# A nanobody against ThiamineS, swap by swap

The target is a ThiamineS protein from Micrococcales: MAELHTRTAPGGTAGVDGRDRAPRTVTVRYFAAAEEVTGRSEEELVVAGGTIRDLRAALLARYGDAMGAVVRTGSFLVDGVVETDDAAPLAGRVDVLPPFAGG

The starting binder is a nanobody (VHH): DVQLVESGGGLVQAGGSLGLSCAASGTIYSINMMGWYRQAPGKQREMVATSESDGRTYYADSAKGRFTISRDNAKNTVYLQMNSLKPEDTAVYYCNYMALVAPRRFEEYWGQGTQVTVSS

This is the structural model for those sequences.
């Protein structure tokens, strides 16, 4: 059986495949276009995984195509540093910025 | 070090106008965003307007049609022109810069705030 995550019971935690995929709460701050799309400057999101890829997916699911445009062209900052690796771990706070000059 | 200096706040009657400015000093690689936020007594700080480096601007619904953000990139200065002021615009106004200070490192800067009071 190759689909361990889809077969994990909802109340079951702390499995072999679940320890690095546990949901986590991330404080997300929104700037410019992202702030306009979400209607807020900040919120806490529970993200089903622990990577930038997971946060991107959560934002798309929550806010739809308008957010998709923002995150495709914008940047994620983890503790003030641009994070370009979608597999990189999330920190407790991430900023969503529009595209910056020079980059 | 970067420091933000706000100016232009004060007391104005309802229906009047007021212009705010905020200048950055110090060494900055580039500024991605400049913005204005406000906080009224007993309320959370809220966005009023932001300006991206490419000239795009964004406004809170409460500011649209009355407030105009602009920026002078050569002076690293952001402005907020506030027209048709209402008593509910009374707040401390803060400028906020998100600036590149190294090739992939942003830092956020806040001004000290300037009081705007709109009397009825």
């Amino acid at each position: 059986m190759a689909e361990l995550h889809t077969r994990t019971a909802p109340g079951g935690t702390a499995g072999v495949d679940g320890r690095d995929r546990a949901p986590r709460t991330v404080t997300v701050r929104y700037f410019a276009a992202a702030e306009e799309v979400t209607g807020r400057s900040e919120e806490e999101l529970v993200v089903a995984g622990g990577t930038i890829r997971d946060l991107r997916a959560a934002l798309l699911a929550r806010y739809g195509d308008a957010m998709g445009a923002v995150v495709r062209t914008g940047s994620f900052l983890v503790d003030g540093v641009v994070e370009t690796d979608d597999a990189a771990p999330l920190a407790g706070r991430v900023d969503v910025l529009p595209p910056f000059a020079g980059g | 070090d970067v420091q933000l200096v706000e100016s232009g706040g004060g007391l104005v009657q309802a229906g009047g106008s007021l212009g705010l400015s905020c200048a950055a000093s110090g060494t900055i690689y580039s500024i991605n965003m400049m913005g204005w936020y406000r906080q009224a007594p007993g309320k959370q700080r809220e966005m009023v307007a932001t300006s991206e480096s490419d000239g795009r601007t964004y406004y809170a619904d409460s500011a649209k049609g009355r407030f105009t953000i602009s920026r002078d990139n050569a002076k690293n200065t952001v402005y907020l022109q506030m027209n048709s002021l209402k008593p509910e615009d009374t707040a401390v106004y803060y400028c906020n810069y998100m600036a590149l200070v190294a090739p992939r490192r942003f830092e956020e800067y806040w001004g000290q705030g300037t009081q705007v009071t709109v009397s009825s």

The site combines the target's hydrophobic F31, L77, V82, L97, P98 and F100 with a stretch running from A32 to the acidic, helical E35 and E36. The target's R29 adds a positive charge, paired at the start with the binder's E108. Numbering is sequential along each chain and follows no antibody scheme.

Every structure here is computed, and every verdict on binding comes from a prediction about the interface, not a measurement. Each trial alters the parent sequence, meaning the best design so far, and is compared with it.

## CDR3 and the surface around target V82

What happens when the binder takes E52->S + L100->F + R104->K + E108->G? E52 rests against the target's A32 and P98, L100 has no lasting partner, R104 pairs backbones with target V82, and E108 makes the salt bridge to R29. The variant ranks lower and cannot be placed reliably on the target. Losing the salt bridge may contribute, but this trial cannot separate the swaps.

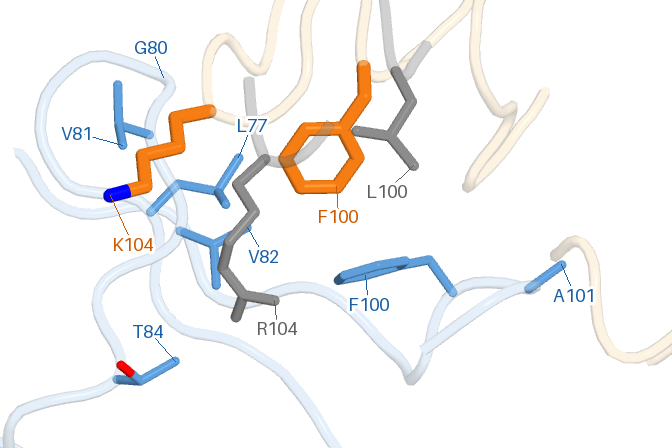
R104->K and L100->F overlaid on the parent's pose near target V82 and F100, with old side chains gray, new ones orange and target residues blue. Dashes in these pictures mark polar contacts in a single prediction; the text goes by what most predictions agree on, which may be fewer bonds.

Does A102->G matter, at a CDR3 position that makes no persistent contact? The ranking is essentially unchanged, and the parent sequence stays. Glycine finds no partner either, so the missing methyl group seems to count for little.

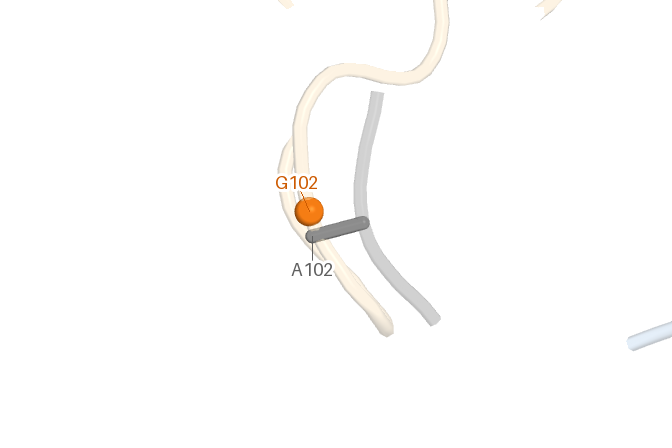
A102->G, with no target residue near enough to draw.

How does F106->Q fare? This CDR3 ring lies among the target's L77, V82, L97 and F100, while its backbone hydrogen-bonds to that of G80. The result is expected to be a weaker binder, and no dependable pose emerges. A polar amide may be a poor match for this greasy patch.

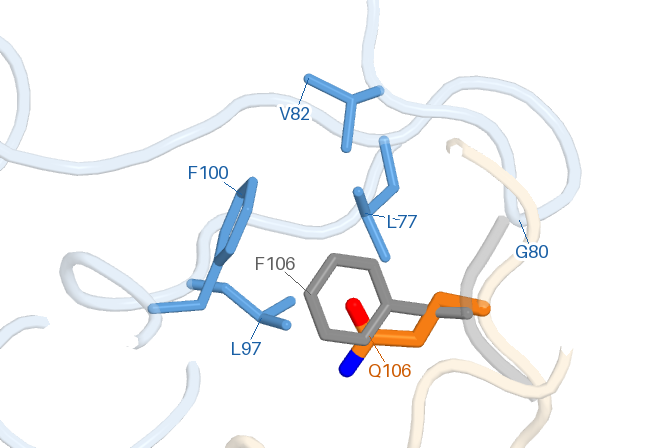
F106->Q overlaid on the parent's pose, among target L77, V82, L97 and F100.

And if the same ring gives way to a shorter amide, in F106->N? This variant ranks about level with the parent sequence and is not kept. N106 touches target L77 and G80 and retains the backbone bond. Elsewhere, binder N32 and M33 lose target F100 and L97 respectively, while binder Y59 bonds through its backbone to target E36 and binder W110 meets target R29. These gains may offset the loss of the ring, so polarity alone cannot explain the glutamine result.

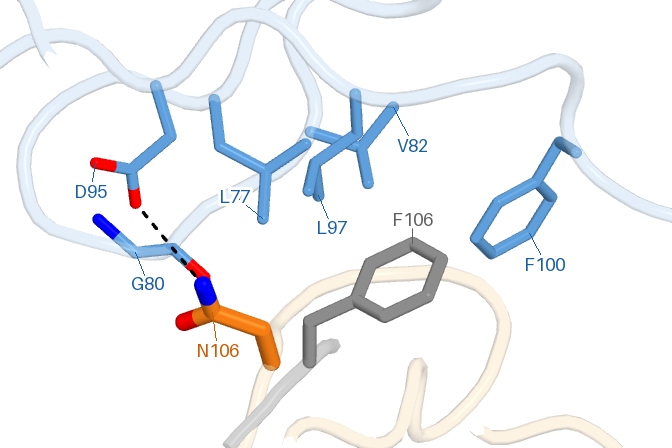
F106->N beside target L77, G80, V82 and L97.

## Around target F31, V82 and P98

What follows from N96->G, at the base of CDR3, where the asparagine only grazes target F31? The design ranks higher and becomes the parent sequence. G96 has no steady contact of its own, but binder I31 and M33 now reach target F100, and the backbone of binder Y59 bonds to target E36. Binder N32 lets go of F100, M33 of L97, and F106 loses its bond to G80. Any benefit appears indirect, perhaps a resettling of the binder on the site.

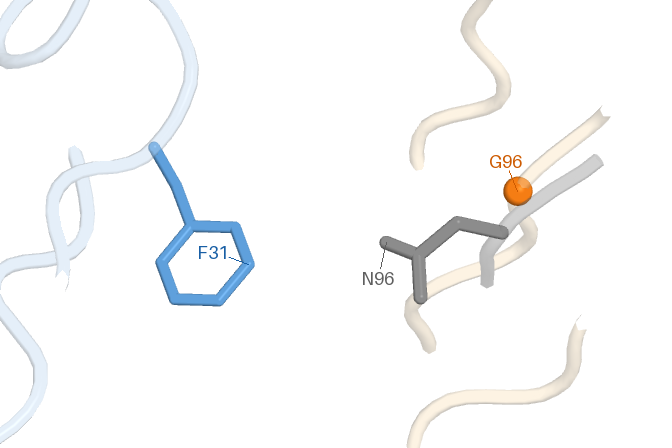
N96->G next to target F31.

With G96 in place, what does R104->L do to a residue that leans on target V82? The variant ranks far lower, with no reliable placement. Leucine beside valine is chemically reasonable, and the contacts do not explain the drop.

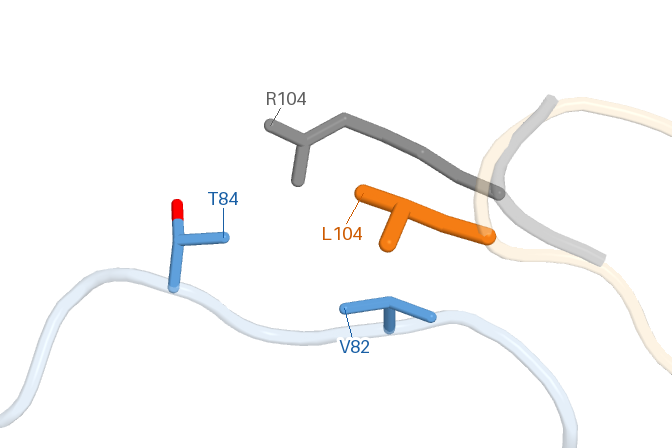
R104->L overlaid on the parent's pose, near target V82 and T84.

Where does M33->S + T50->V + D54->P + M98->N land? Binder M33 covers the target's F31, P98 and F100, and M98 also meets F31. T50 only brushes target A32 and E35, as D54 does A101. A weaker binder is expected, and its pose is uncertain. Replacing both methionines with small polar residues plausibly uncovers F31, though the other swaps may share the blame.

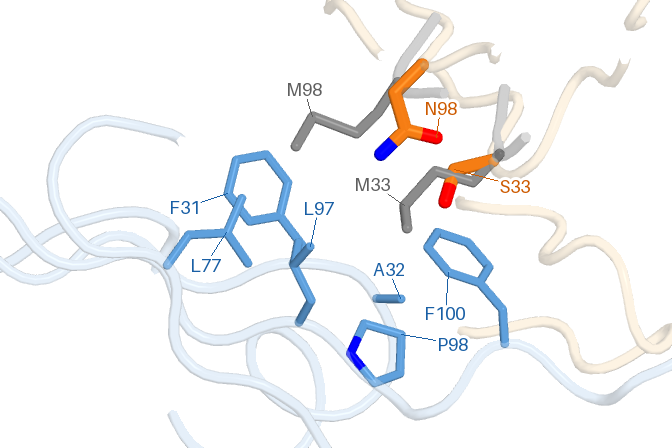
M33->S and M98->N overlaid on the parent's pose, around target F31, P98 and F100.

What about E52->M in CDR2, where the glutamate skims the target's A32, P98, P99 and F100? This design is expected to be a stronger binder, and M52 joins G96 in the parent sequence. The methionine settles against P98 and F100. A flexible, uncharged side chain probably suits those nonpolar rings better than a carboxylate, which prefers water.

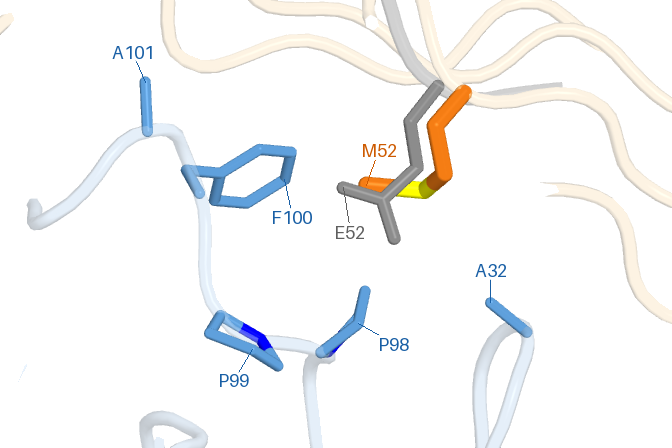
E52->M facing target A32, P98, P99 and F100.

## CDR3 and its neighbouring loops

How does the binder respond to Y58->K + P103->I + R104->F + F106->M? Y58 lies over target A32, A33 and E36, P103 just reaches V82, and F106 now sits against F31, L77 and L97. R104 touches target H5 and V82, hydrogen-bonds to the V82 backbone and lies near the like-charged R7. The ranking falls steeply, and no trustworthy pose results. Losing the rings at both 58 and 106 could loosen separate parts of the interface, but no single cause is isolated.

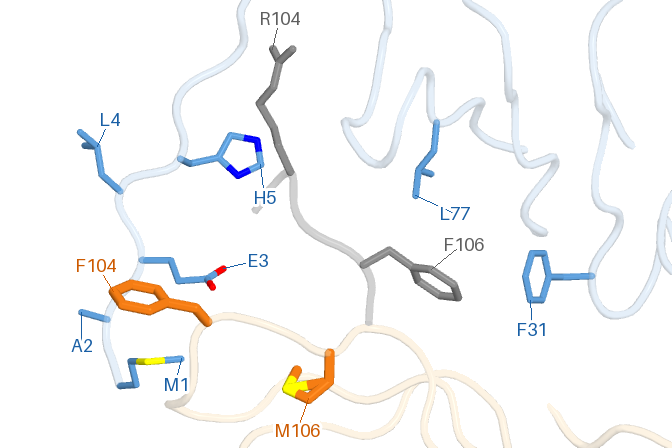
R104->F and F106->M overlaid on the parent's pose, with target H5, F31 and L77 among the residues drawn.

What comes of M33->W + Y58->R + F106->W + E107->Y? Y58 and F106 have the partners just described, M33 covers target F31, P98 and F100, and E107 has no regular contact. The prediction is for a much weaker binder, without a settled position on the target. The tryptophans may crowd the area around F31, or the loss of Y58 may dominate.

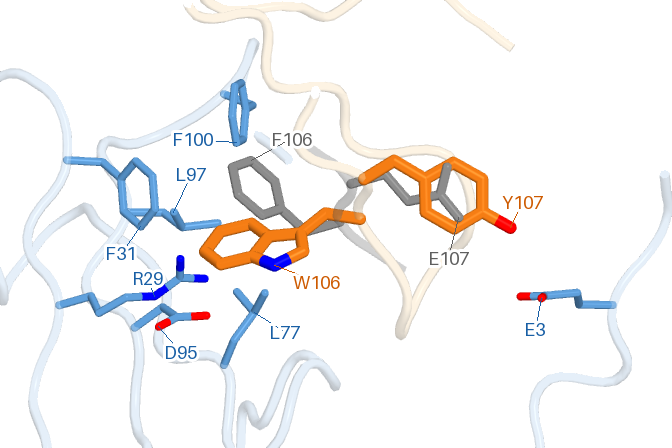
F106->W and E107->Y overlaid on the parent's pose, near target R29, F31, L77 and L97.

How does R104->L behave now that M52 is present and the arginine engages target H5 as well as V82? Again it ranks far lower. Leucine still touches V82, but the hydrogen bonds and the H5 contact disappear and the binder shifts. In this background, those bonds may help hold the loop in register.

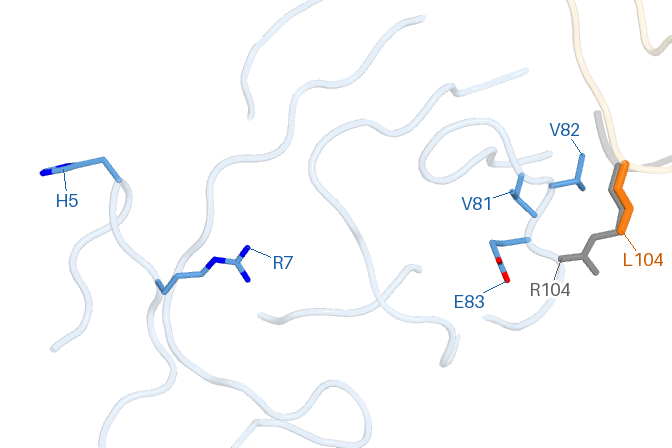
R104->L near target H5, R7 and V82.

What is the effect of R56->S + M98->F + R104->G + F106->W? Binder R56 hydrogen-bonds to the backbone of target P99, M98 meets F31, R104 holds H5 and V82, and F106 contacts F31, L77 and L97. This combination ranks far below the parent sequence. S56 loses its partner, and G104 keeps only the backbone pairing with V82. F98 stays on F31, W106 touches L77, L97 and F100, and binder M52 gains target A32. With so much contact surviving, the cause is unclear, though a floppier loop carrying bulkier rings may fit less well.

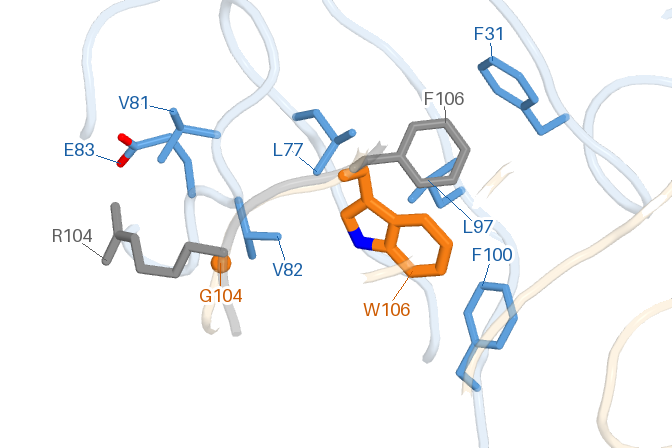
F106->W and R104->G beside target L77, V82, L97 and F100.

Which way does Y29->F + G96->N + R104->L + E107->Q go? Of these binder residues, only R104 has steady contacts, with target H5 and V82, and it remains close to R7. The design ranks higher, and all four swaps enter the parent sequence, returning position 96 to asparagine. L104 both rests on V82 and pairs with its backbone, while F29, N96 and Q107 make no lasting contact.

Leucine removes the repulsion from R7, but that also applies when it comes alone and ranks far lower. One or more of the accompanying swaps probably lets the loop accept leucine while keeping its backbone bond. The contacts do not reveal which.

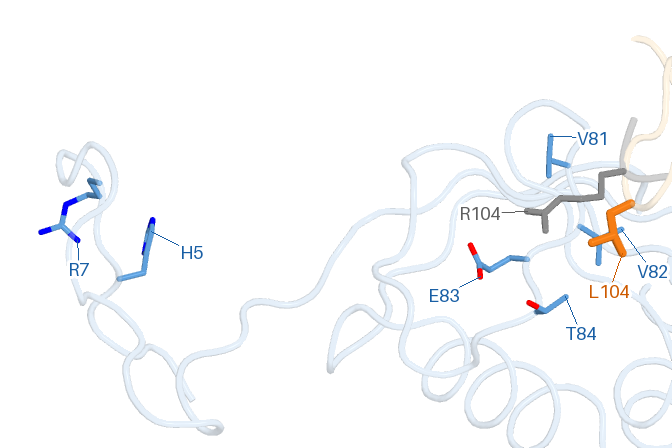
R104->L alongside target H5, R7, V81 and V82.

## CDR2, the target helix and the P99 loop

What does Y58->R do by itself, where the tyrosine spreads across target A32, A33 and the acidic E36? The variant is expected to be a far weaker binder. Arginine keeps those neighbours and forms a salt bridge with E36, as does binder K64, but the backbone bond from binder Y59 to E36 is lost. The new charge pairs apparently cannot replace the fit of the flat ring and that bond.

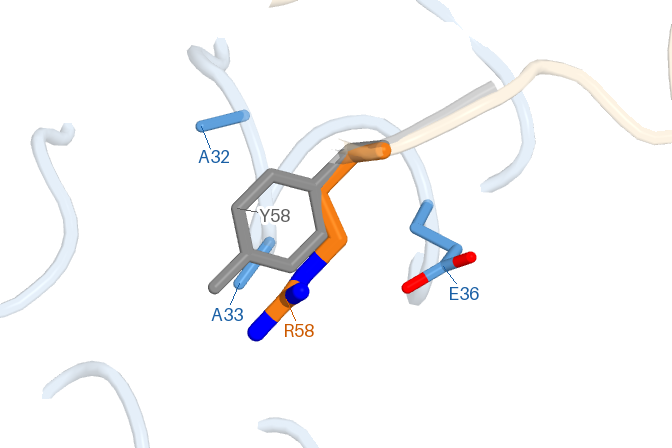
Y58->R against target A32, A33 and E36.

How does T50->F turn out, given that the threonine already touches target A32? It ranks lower. Phenylalanine meets the same alanine and gains no other partner, which suggests extra bulk with nowhere useful to go.

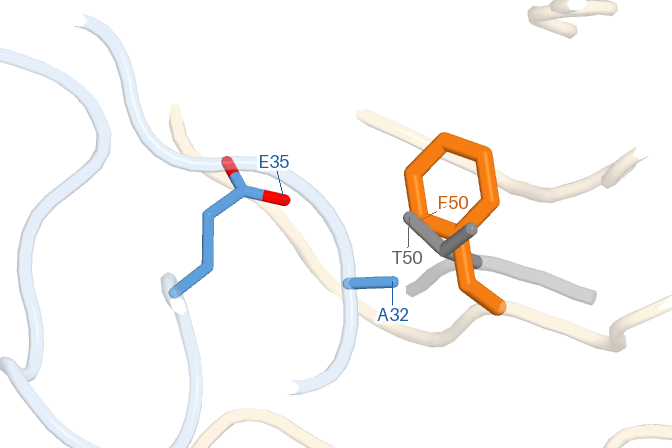
T50->F near target A32 and E35.

What if Y58->L replaces the ring over target A32, A33 and E36 with a branched hydrocarbon? The ranking drops sharply. Leucine reaches only A32, and the Y59 bond to E36 goes again. Binder T50 also loses target A32, and binder D54 no longer rests on target A101. Together with the arginine result, this suggests that tyrosine's shape helps seat CDR2 as a whole.

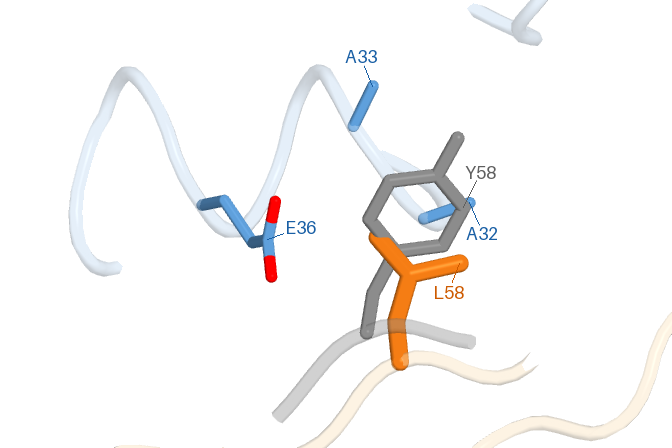
Y58->L beside target A32, A33 and E36.

Does reversing a charge with R56->E change things, when the arginine hydrogen-bonds to the backbone of target P99? The two designs rank about the same, so the parent sequence keeps R56. Glutamate has no steady contact, which implies that the lost bond contributes little.

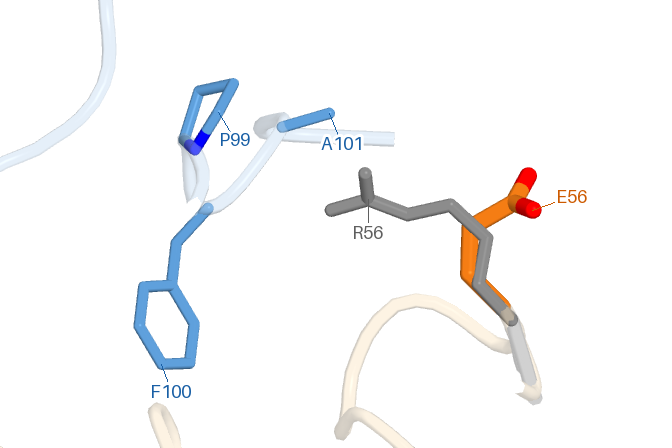
R56->E near target P99, F100 and A101.

## The whole interface

The best design carries Y29->F + E52->M + R104->L + E107->Q relative to the start. It is expected to be a far stronger binder than the starting nanobody, and its interface is predicted with confidence.

Its sequence is: DVQLVESGGGLVQAGGSLGLSCAASGTIFSINMMGWYRQAPGKQREMVATSMSDGRTYYADSAKGRFTISRDNAKNTVYLQMNSLKPEDTAVYYCNYMALVAPLRFQEYWGQGTQVTVSS

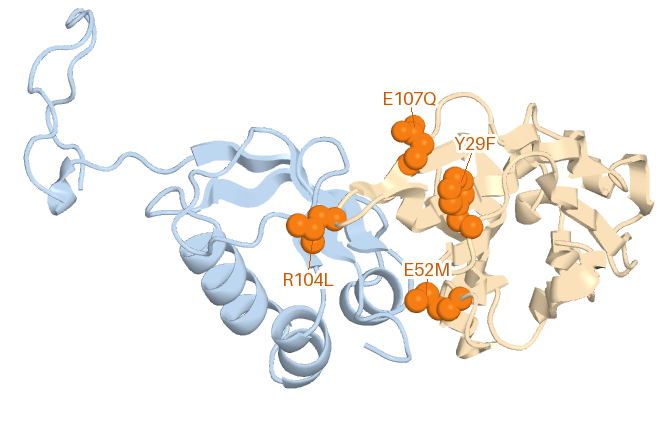
The final complex, with the target pale blue, the binder pale orange and side chains that differ from the start as orange spheres.

The predictions favor nonpolar cover for the target's F31, L97, P98 and F100, supplied by binder I31, M33, M52 and M98. Among these, only methionine at 52 is supported by a single swap. Binder F106 extends the cover to target L77 and V82, although asparagine is tolerated there in the starting background.

At the target helix, the predictions favor tyrosine at binder position 58, the neighbouring Y59 backbone bond to E36, and a small residue such as threonine at 50. In CDR3, the best design pairs backbones with target G80 and V82 and retains the salt bridge from binder E108 to target R29, which is never tested alone. Leucine at 104 is favored only alongside other swaps, with the V82 pairing intact. Binder positions 56 and 102 each tolerate the single swap tried.

The changes to avoid, by these predictions, are arginine or leucine at 58, a large ring at 50, glutamine at 106, leucine at 104 on its own, and the replacement of several contact residues at once.